Designing a nanobody against a Subtercola DUF1697 protein

The target is a DUF1697 domain-containing protein from Subtercola.

Target sequence: MPQHVYVGLVRGINVGTANQVGMNDFRGVFETLGYTEVKTLLRSGNVVFSAAHPLTAADVAAIEKRFTQVAEFSAHFVILSGADFLEITDENPLLAVATDPSRLVVAYLPATSDARAALTSTSLTIPDPDSVSPDVLAVGPRAVYVWCPNGISKSTVPPSFWRQLGPAYTARNVNTAAKLAALVRARL

Starting nanobody, numbered sequentially rather than by an antibody scheme: QVQLVESGGGLVQAGGSLRLSCVVSGSNLERLSMGWYRQAPGKQRELVAAILSSGVTGYVDSVKGRFTISKDNAKKTVYLQMNSLKPEDTADYFCNLLGLRRPHGGVWGQGTQVTVSS

Modelled complex:
Amino acid sequence: MPQHVYVGLVRGINVGTANQVGMNDFRGVFETLGYTEVKTLLRSGNVVFSAAHPLTAADVAAIEKRFTQVAEFSAHFVILSGADFLEITDENPLLAVATDPSRLVVAYLPATSDARAALTSTSLTIPDPDSVSPDVLAVGPRAVYVWCPNGISKSTVPPSFWRQLGPAYTARNVNTAAKLAALVRARL
Amino acid sequence: QVQLVESGGGLVQAGGSLRLSCVVSGSNLERLSMGWYRQAPGKQRELVAAILSSGVTGYVDSVKGRFTISKDNAKKTVYLQMNSLKPEDTADYFCNLLGLRRPHGGVWGQGTQVTVSS
């Protein structure tokens, strides 16, 4: 009975007045493509679903195409296998010190060789730790983690760092990441 | 650039205690968030304890209640007090900036070996 659990993340939906999509429509993107056990979480573009086969790049493109048809605007999705999502989330090196999960951020990248290579590249410019203090920035092999003790809106990590990761990375706080992880674990 | 010198390791019997020291130079320790890491033979280096620039501390589950990280900004030193040591704590111990990774991190020190005999 091979079920393949996936997590989908999209950024920039339902913020302010632009790029609005209802959660019934968002769930419908996945259901009309034949995915099952589709569960959305919050309104920020989080979904867990099951597939009969491992997803390919063409499947991710089909999800994005269907989303554009439904939402009438386009967005890039981060689609991760449930196993990869759990590993990336559990590998967070800042969990030991971050007592407020709403202030600890995980930035997920697409599961592509180009996205992952950006994090290990010697050309990636990392801010001086002193200049971003009291924030703590950790660059992992598959994700970026930031502890923001003064709140995410007051983060001192400069926009120039984030631009190096390309347009498709998607960030969530650890509260949201933990809820998604629980949904994934229930299906494994 | 940040320079790190670890010391205080040695051979100790299970249940014993050791205090590790890490002298930090080349930057202002008060503004840095620091971690103690360990590497057992054949294993990857892992964080065991961390101290934020604010003084807030955190620990991985395997050492909670037994290890205490602290710092003395005037002495530019980060400490790891290790109590109730177990054979599985045997490793090379290193201090460094919290969270950064090579090639994006600072230089690692030579470490200090802790061996816990049963």

Every structure and outcome here is a model's prediction, not an experimental measurement.

Problem: What does His104→Val do in the nanobody's CDR3?

Solution: The modelled interaction gets weaker, and the starting design remains the working design. His104 hydrogen-bonds to the backbone of target Leu119 and rests against target Leu124, Ile126 and Val139. Valine is shorter and its side chain cannot form that bond, which may be why the variant has no reliable placement.

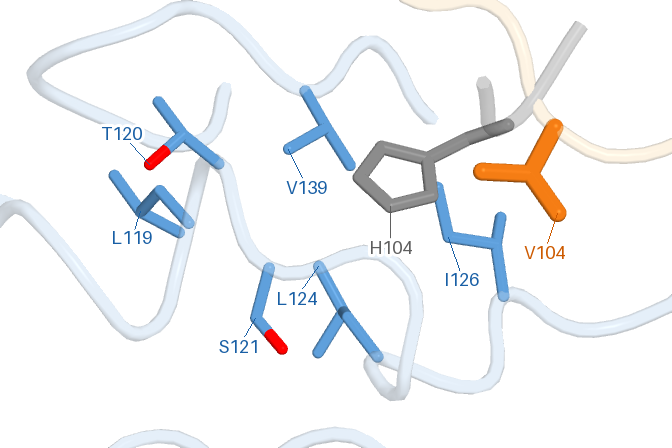
His104→Val near target Leu119, Leu124, Ile126 and Val139, with the old side chain gray, the new one orange and target residues blue. Throughout, dashed lines are the polar contacts of just the one model drawn; the description keeps to bonds found in a majority of the models.

Problem: How does Leu98→Gln fare in CDR3?

Solution: It makes the modelled interaction much weaker and is dropped. Leu98 lies against target Leu94 and Val136, whereas the glutamine variant cannot be positioned with confidence. A polar amide probably suits this greasy patch poorly.

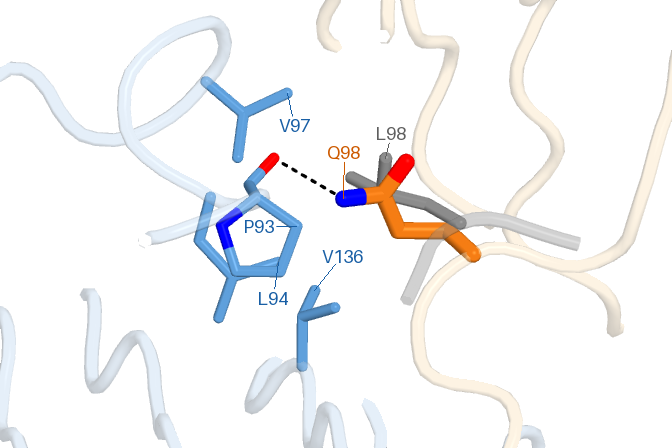
Leu98→Gln beside target Pro93, Leu94, Val97 and Val136.

Problem: What comes of Arg31→Phe/Leu100→Gly, in CDR1 and CDR3?

Solution: The modelled interaction gets stronger, and the pair enters the working design. Leu100 only grazes the target, but Gly100 forms backbone-to-backbone hydrogen bonds with target Leu137 and Val139. Losing the side chain may let the loop settle against this strand. Binder Arg101 now hydrogen-bonds to the backbone of target Leu119 and Ser121 and meets target Ile126, while binder Pro103 and His104 lose contacts in that area.

Phe31, meanwhile, gives up arginine's salt bridge to target Asp130 and its hydrogen bonds to target Asp130 and Ser133. The new CDR3 contacts plausibly outweigh that loss, though neither substitution is tested alone.

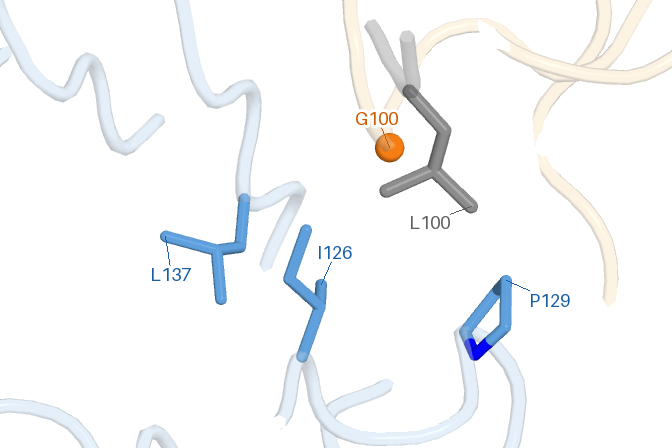
Leu100→Gly with target Ile126, Pro129 and Leu137.

Problem: What is the effect of Ser33→Asp/Gly58→Asp, in CDR1 and CDR2?

Solution: The modelled interaction is far weaker, so neither is kept. Ser33 brushes target Val136 and Gly58 brushes target Ala96. The variant has no dependable pose, perhaps because it puts negative charges beside nonpolar residues.

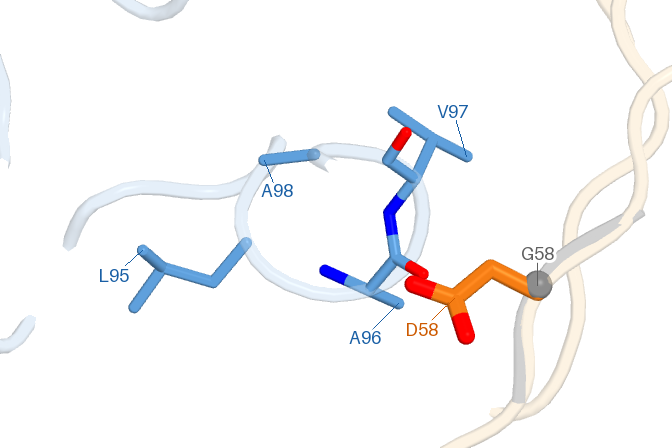
Gly58→Asp laid onto the earlier design's pose, near target Ala96 and Val97.

Problem: And Gly58→Val/Tyr59→Phe, both in CDR2?

Solution: A much weaker modelled interaction leaves the working design unchanged. Both original residues just reach target Ala96, and the variant cannot be placed reliably. Valine's branching could crowd the site, or tyrosine's hydroxyl could be missed, but such faint contacts do not settle the cause.

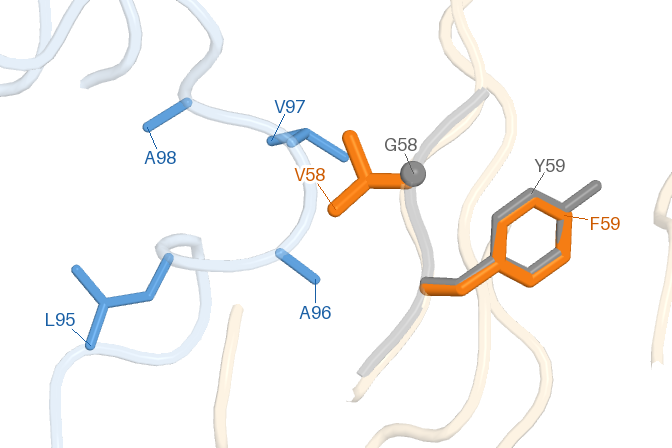
Gly58→Val/Tyr59→Phe laid onto the earlier design's pose, beside target Leu95, Ala96, Val97 and Ala98.

Problem: What happens with Val56→Thr/Arg102→Tyr/Gly105→Asp, across CDR2 and CDR3?

Solution: The modelled interaction stays about the same, and the set is not adopted. Tyr102 keeps arginine's contact with target Pro93 and its backbone hydrogen bond to target Val139, and adds contact with target Gly140. Thr56 gains only a glancing touch on target Thr99, and binder position 105 has no steady partner either way.

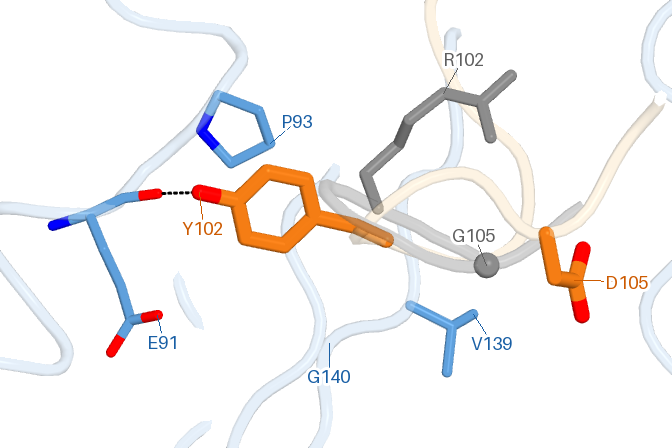
Arg102→Tyr/Gly105→Asp with target Glu91, Pro93, Val139 and Gly140.

Problem: How does CDR3 respond to Gly100→Ile/Arg102→Leu?

Solution: The modelled interaction weakens sharply, and the pair is discarded. Gly100 and Arg102 both hydrogen-bond through their backbones to the target strand carrying Leu137 and Val139, and the variant has no trustworthy pose. Isoleucine may hold the loop off that strand, as leucine seemed to at position 100, though Leu102 could share the blame.

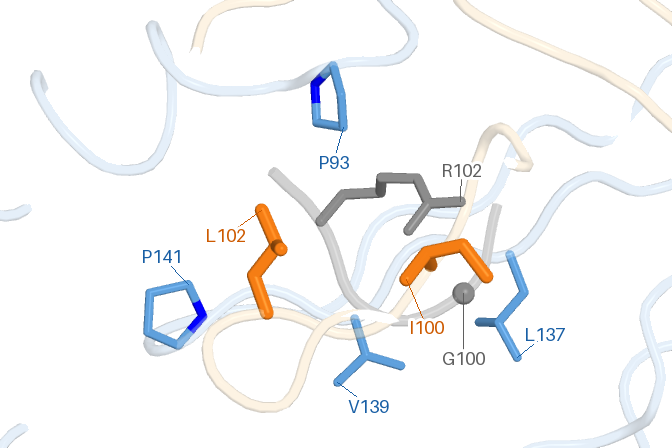
Gly100→Ile/Arg102→Leu near target Pro93, Leu137, Val139 and Pro141.

Problem: What follows from Gly58→Asn/Arg102→Tyr/His104→Lys, in CDR2 and CDR3?

Solution: The modelled interaction gets stronger, and all three join the working design. Where glycine only skims target Ala96, Asn58 lies against target Val97 and hydrogen-bonds to its backbone, although binder Leu52 loses its contact there. An amide can donate a hydrogen bond, unlike the aspartate and valine side chains tried earlier.

Tyr102 preserves the contact with target Pro93 and the backbone bond to target Val139, and adds target Ala138. Binder position 104 now has no steady contact with either side chain. Since Tyr102 also appears in a neutral trial, Asn58 is a plausible contributor, but it is not isolated.

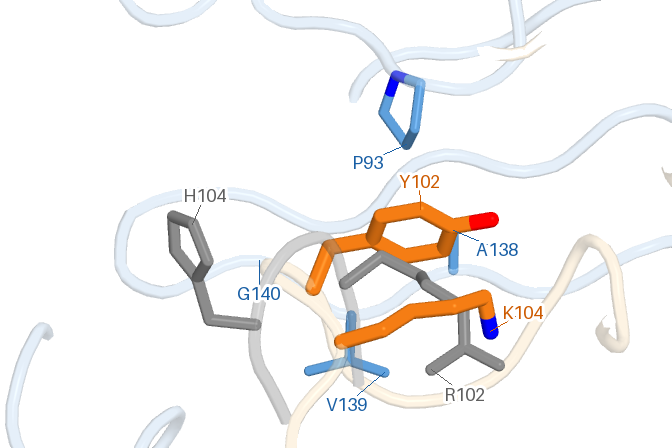
Arg102→Tyr/His104→Lys with target Pro93, Ala138, Val139 and Gly140.

Problem: What does Ser54→Asp do in CDR2?

Solution: It strengthens the modelled interaction and is carried forward. Neither serine nor aspartate touches the target consistently, although binder Leu32 gains a contact with target Pro129. The effect may be indirect, as the contacts at position 54 do not explain it.

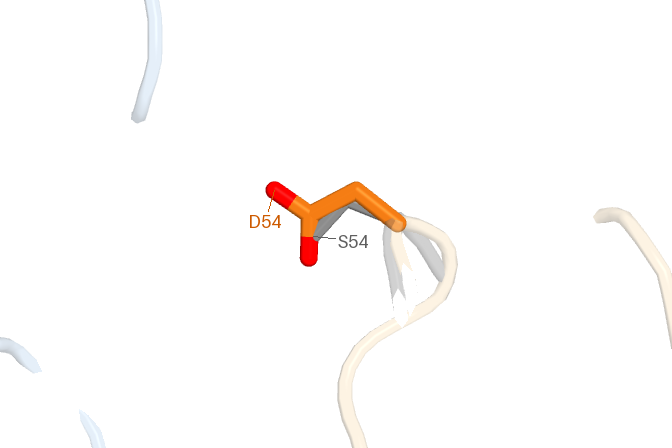
Ser54→Asp, with no target residue close enough to be drawn.

Problem: How does Ser53→Arg/Gly99→Asn fare, in CDR2 and CDR3?

Solution: The modelled interaction becomes much weaker, and the working design stands. Ser53 hydrogen-bonds to target Ser133, and Gly99 lightly touches target Val136, Leu137 and Ala138. No convincing pose emerges for the variant. Arginine may be too long to reproduce serine's bond, and asparagine may crowd the strand.

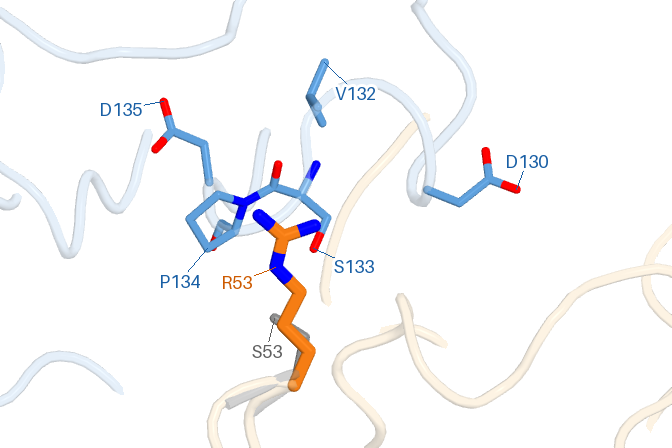
Ser53→Arg laid onto the earlier design's pose, near target Asp130, Ser133 and Pro134.

Problem: What is the result of Phe31→Ser/Ser33→Arg in CDR1?

Solution: The pair is rejected, with a far weaker modelled interaction. In the current working design, Phe31 rests on target Asp130 and has a backbone hydrogen bond to target Ser133, while Ser31 retains only a faint touch on Asp130. Arg33 reaches much further than serine, hydrogen-bonding to the backbone of target Pro129 and Asp135.

However, the pose shifts. Binder Ser27 loses its hydrogen bond to target Asp130, and binder Leu32 comes away from target Pro129 and Asp130. The new contacts seem to come at the expense of the existing fit.

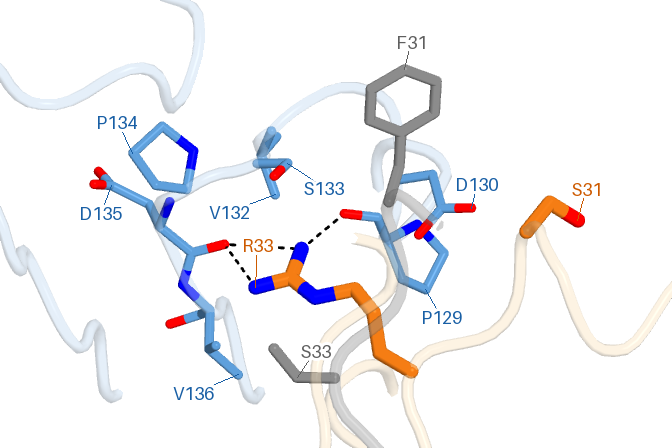
Phe31→Ser/Ser33→Arg with target Pro129, Asp130, Ser133 and Asp135.

Problem: What about Phe31→Tyr/Ser33→Tyr at the same positions?

Solution: Here too the modelled interaction gets much weaker, and neither is kept. Tyr33 hydrogen-bonds to the backbone of target Pro134 and lies against target Pro134, Val136 and Trp147. Tyr31, though, only grazes target Asp130 and Ser133, without phenylalanine's backbone bond. Bulk at binder position 33 may push its neighbor out of place.

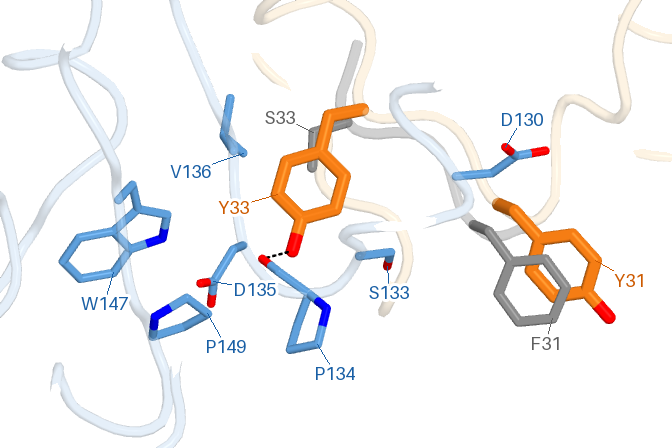
Phe31→Tyr/Ser33→Tyr near target Asp130, Ser133, Pro134, Val136 and Trp147.

Problem: What does Glu30→Ser/Phe31→Lys/Met34→Leu do in CDR1?

Solution: The modelled interaction gets stronger, making this the working design. Lys31 keeps phenylalanine's contact with target Asp130 and its backbone bond to target Ser133. Binder positions 30 and 34 have no steady contact before or after. Adding a positive charge and removing a negative one may suit the acidic Asp130, but no salt bridge appears and the credit cannot be divided.

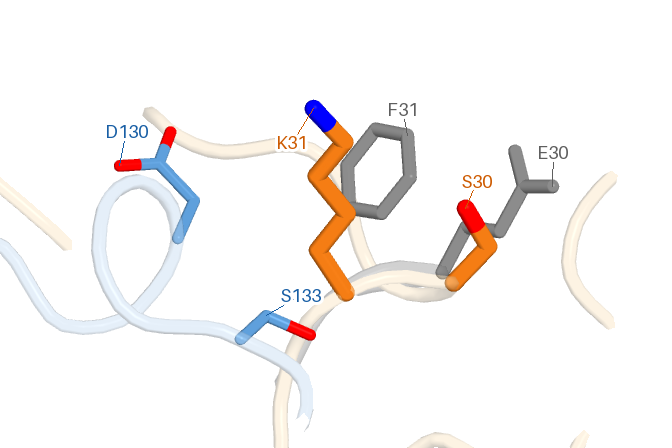
Glu30→Ser/Phe31→Lys beside target Asp130 and Ser133.

Problem: What comes of Pro103→Gly/Gly106→Arg in CDR3?

Solution: A stronger modelled interaction carries both into the working design. Gly103 gives up proline's slight touch on target Pro141, and binder position 106 has no steady contact with either residue. Binder Ala50 also loses contact with target Val97, and binder Leu52 with target Trp147. These contacts do not explain the gain, though glycine might let the loop relax.

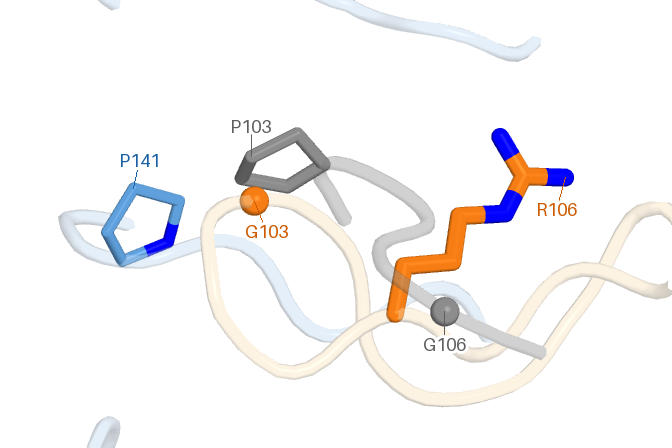
Pro103→Gly/Gly106→Arg with target Pro141.

Problem: How does Gly99→Ile/Gly100→Leu fare in CDR3?

Solution: The modelled interaction weakens greatly, so both glycines stay. Gly99 skims the target strand from Val136 to Ala138, and Gly100 hydrogen-bonds to the backbone of target Leu137 and Val139. The variant cannot be confidently placed, which suggests that this close approach leaves little room for side chains.

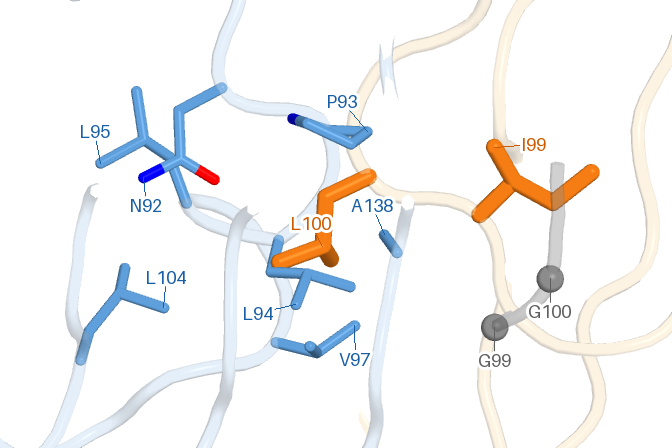
Gly99→Ile/Gly100→Leu laid onto the earlier design's pose, near target Pro93, Leu94, Val97 and Ala138.

Problem: What happens with Ser33→Met/Leu52→Ile, in CDR1 and CDR2?

Solution: The modelled interaction is much weaker, and the pair is dropped. Met33 presses against target Pro134 and Val136, where serine only brushes Val136. Ile52 touches target Val97, as Leu52 does in the current working design. Binder Ser53, however, loses its hydrogen bond to target Ser133, so either substitution may be disturbing CDR2.

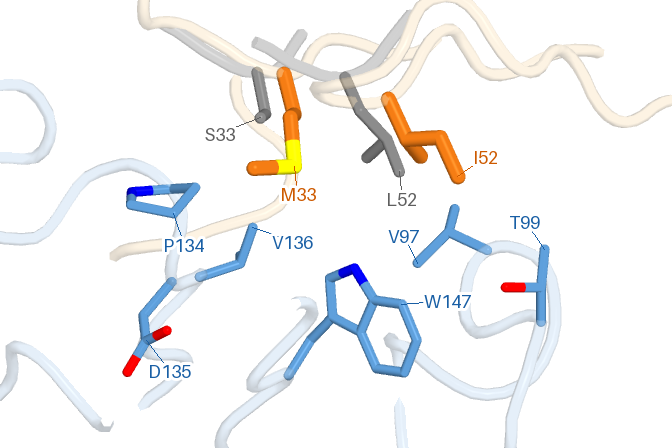
Ser33→Met/Leu52→Ile with target Val97, Pro134, Val136 and Trp147.

The best design overall is the working design reached with Pro103→Gly/Gly106→Arg. Its modelled interaction is far stronger than the starting nanobody's, and its interface is predicted with confidence.

Final sequence: QVQLVESGGGLVQAGGSLRLSCVVSGSNLSKLSLGWYRQAPGKQRELVAAILSDGVTNYVDSVKGRFTISKDNAKKTVYLQMNSLKPEDTADYFCNLLGGRYGKGRVWGQGTQVTVSS

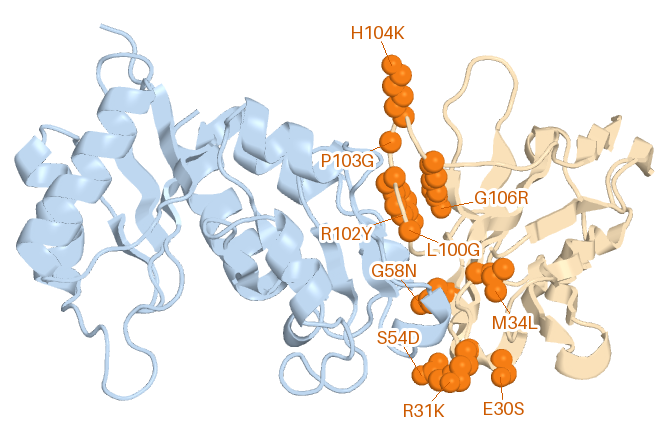
The final complex, with the target pale blue, the binder pale orange and side chains that differ from the start as orange spheres.

The predictions favor a CDR3 whose backbone pairs with the target strand at Leu137 and Val139. That points to glycine at binder positions 99 and 100, and tyrosine or arginine at 102 against target Pro93. Binder Arg101 supplies a long hydrogen-bond donor for the backbone of target Leu119 and Ser121. Leucine is preferred to glutamine at binder position 98, at least in the starting design.

Around target Pro129, Asp130 and Ser133, the favored arrangement has small hydrogen-bonding serines at binder positions 27 and 53, a nonpolar Leu32, and Lys31 with its backbone bond intact. Target Val97 is met by binder Leu52 and the neutral amide of Asn58. Binder Asp54 also helps in the model, without a steady contact.

The predictions disfavor added bulk at binder positions 33, 53, 99 and 100, and aspartate or valine at 58, although these are all tested alongside other substitutions. At position 33 especially, extra contacts are not worth having when the neighboring hydrogen bonds are lost with them.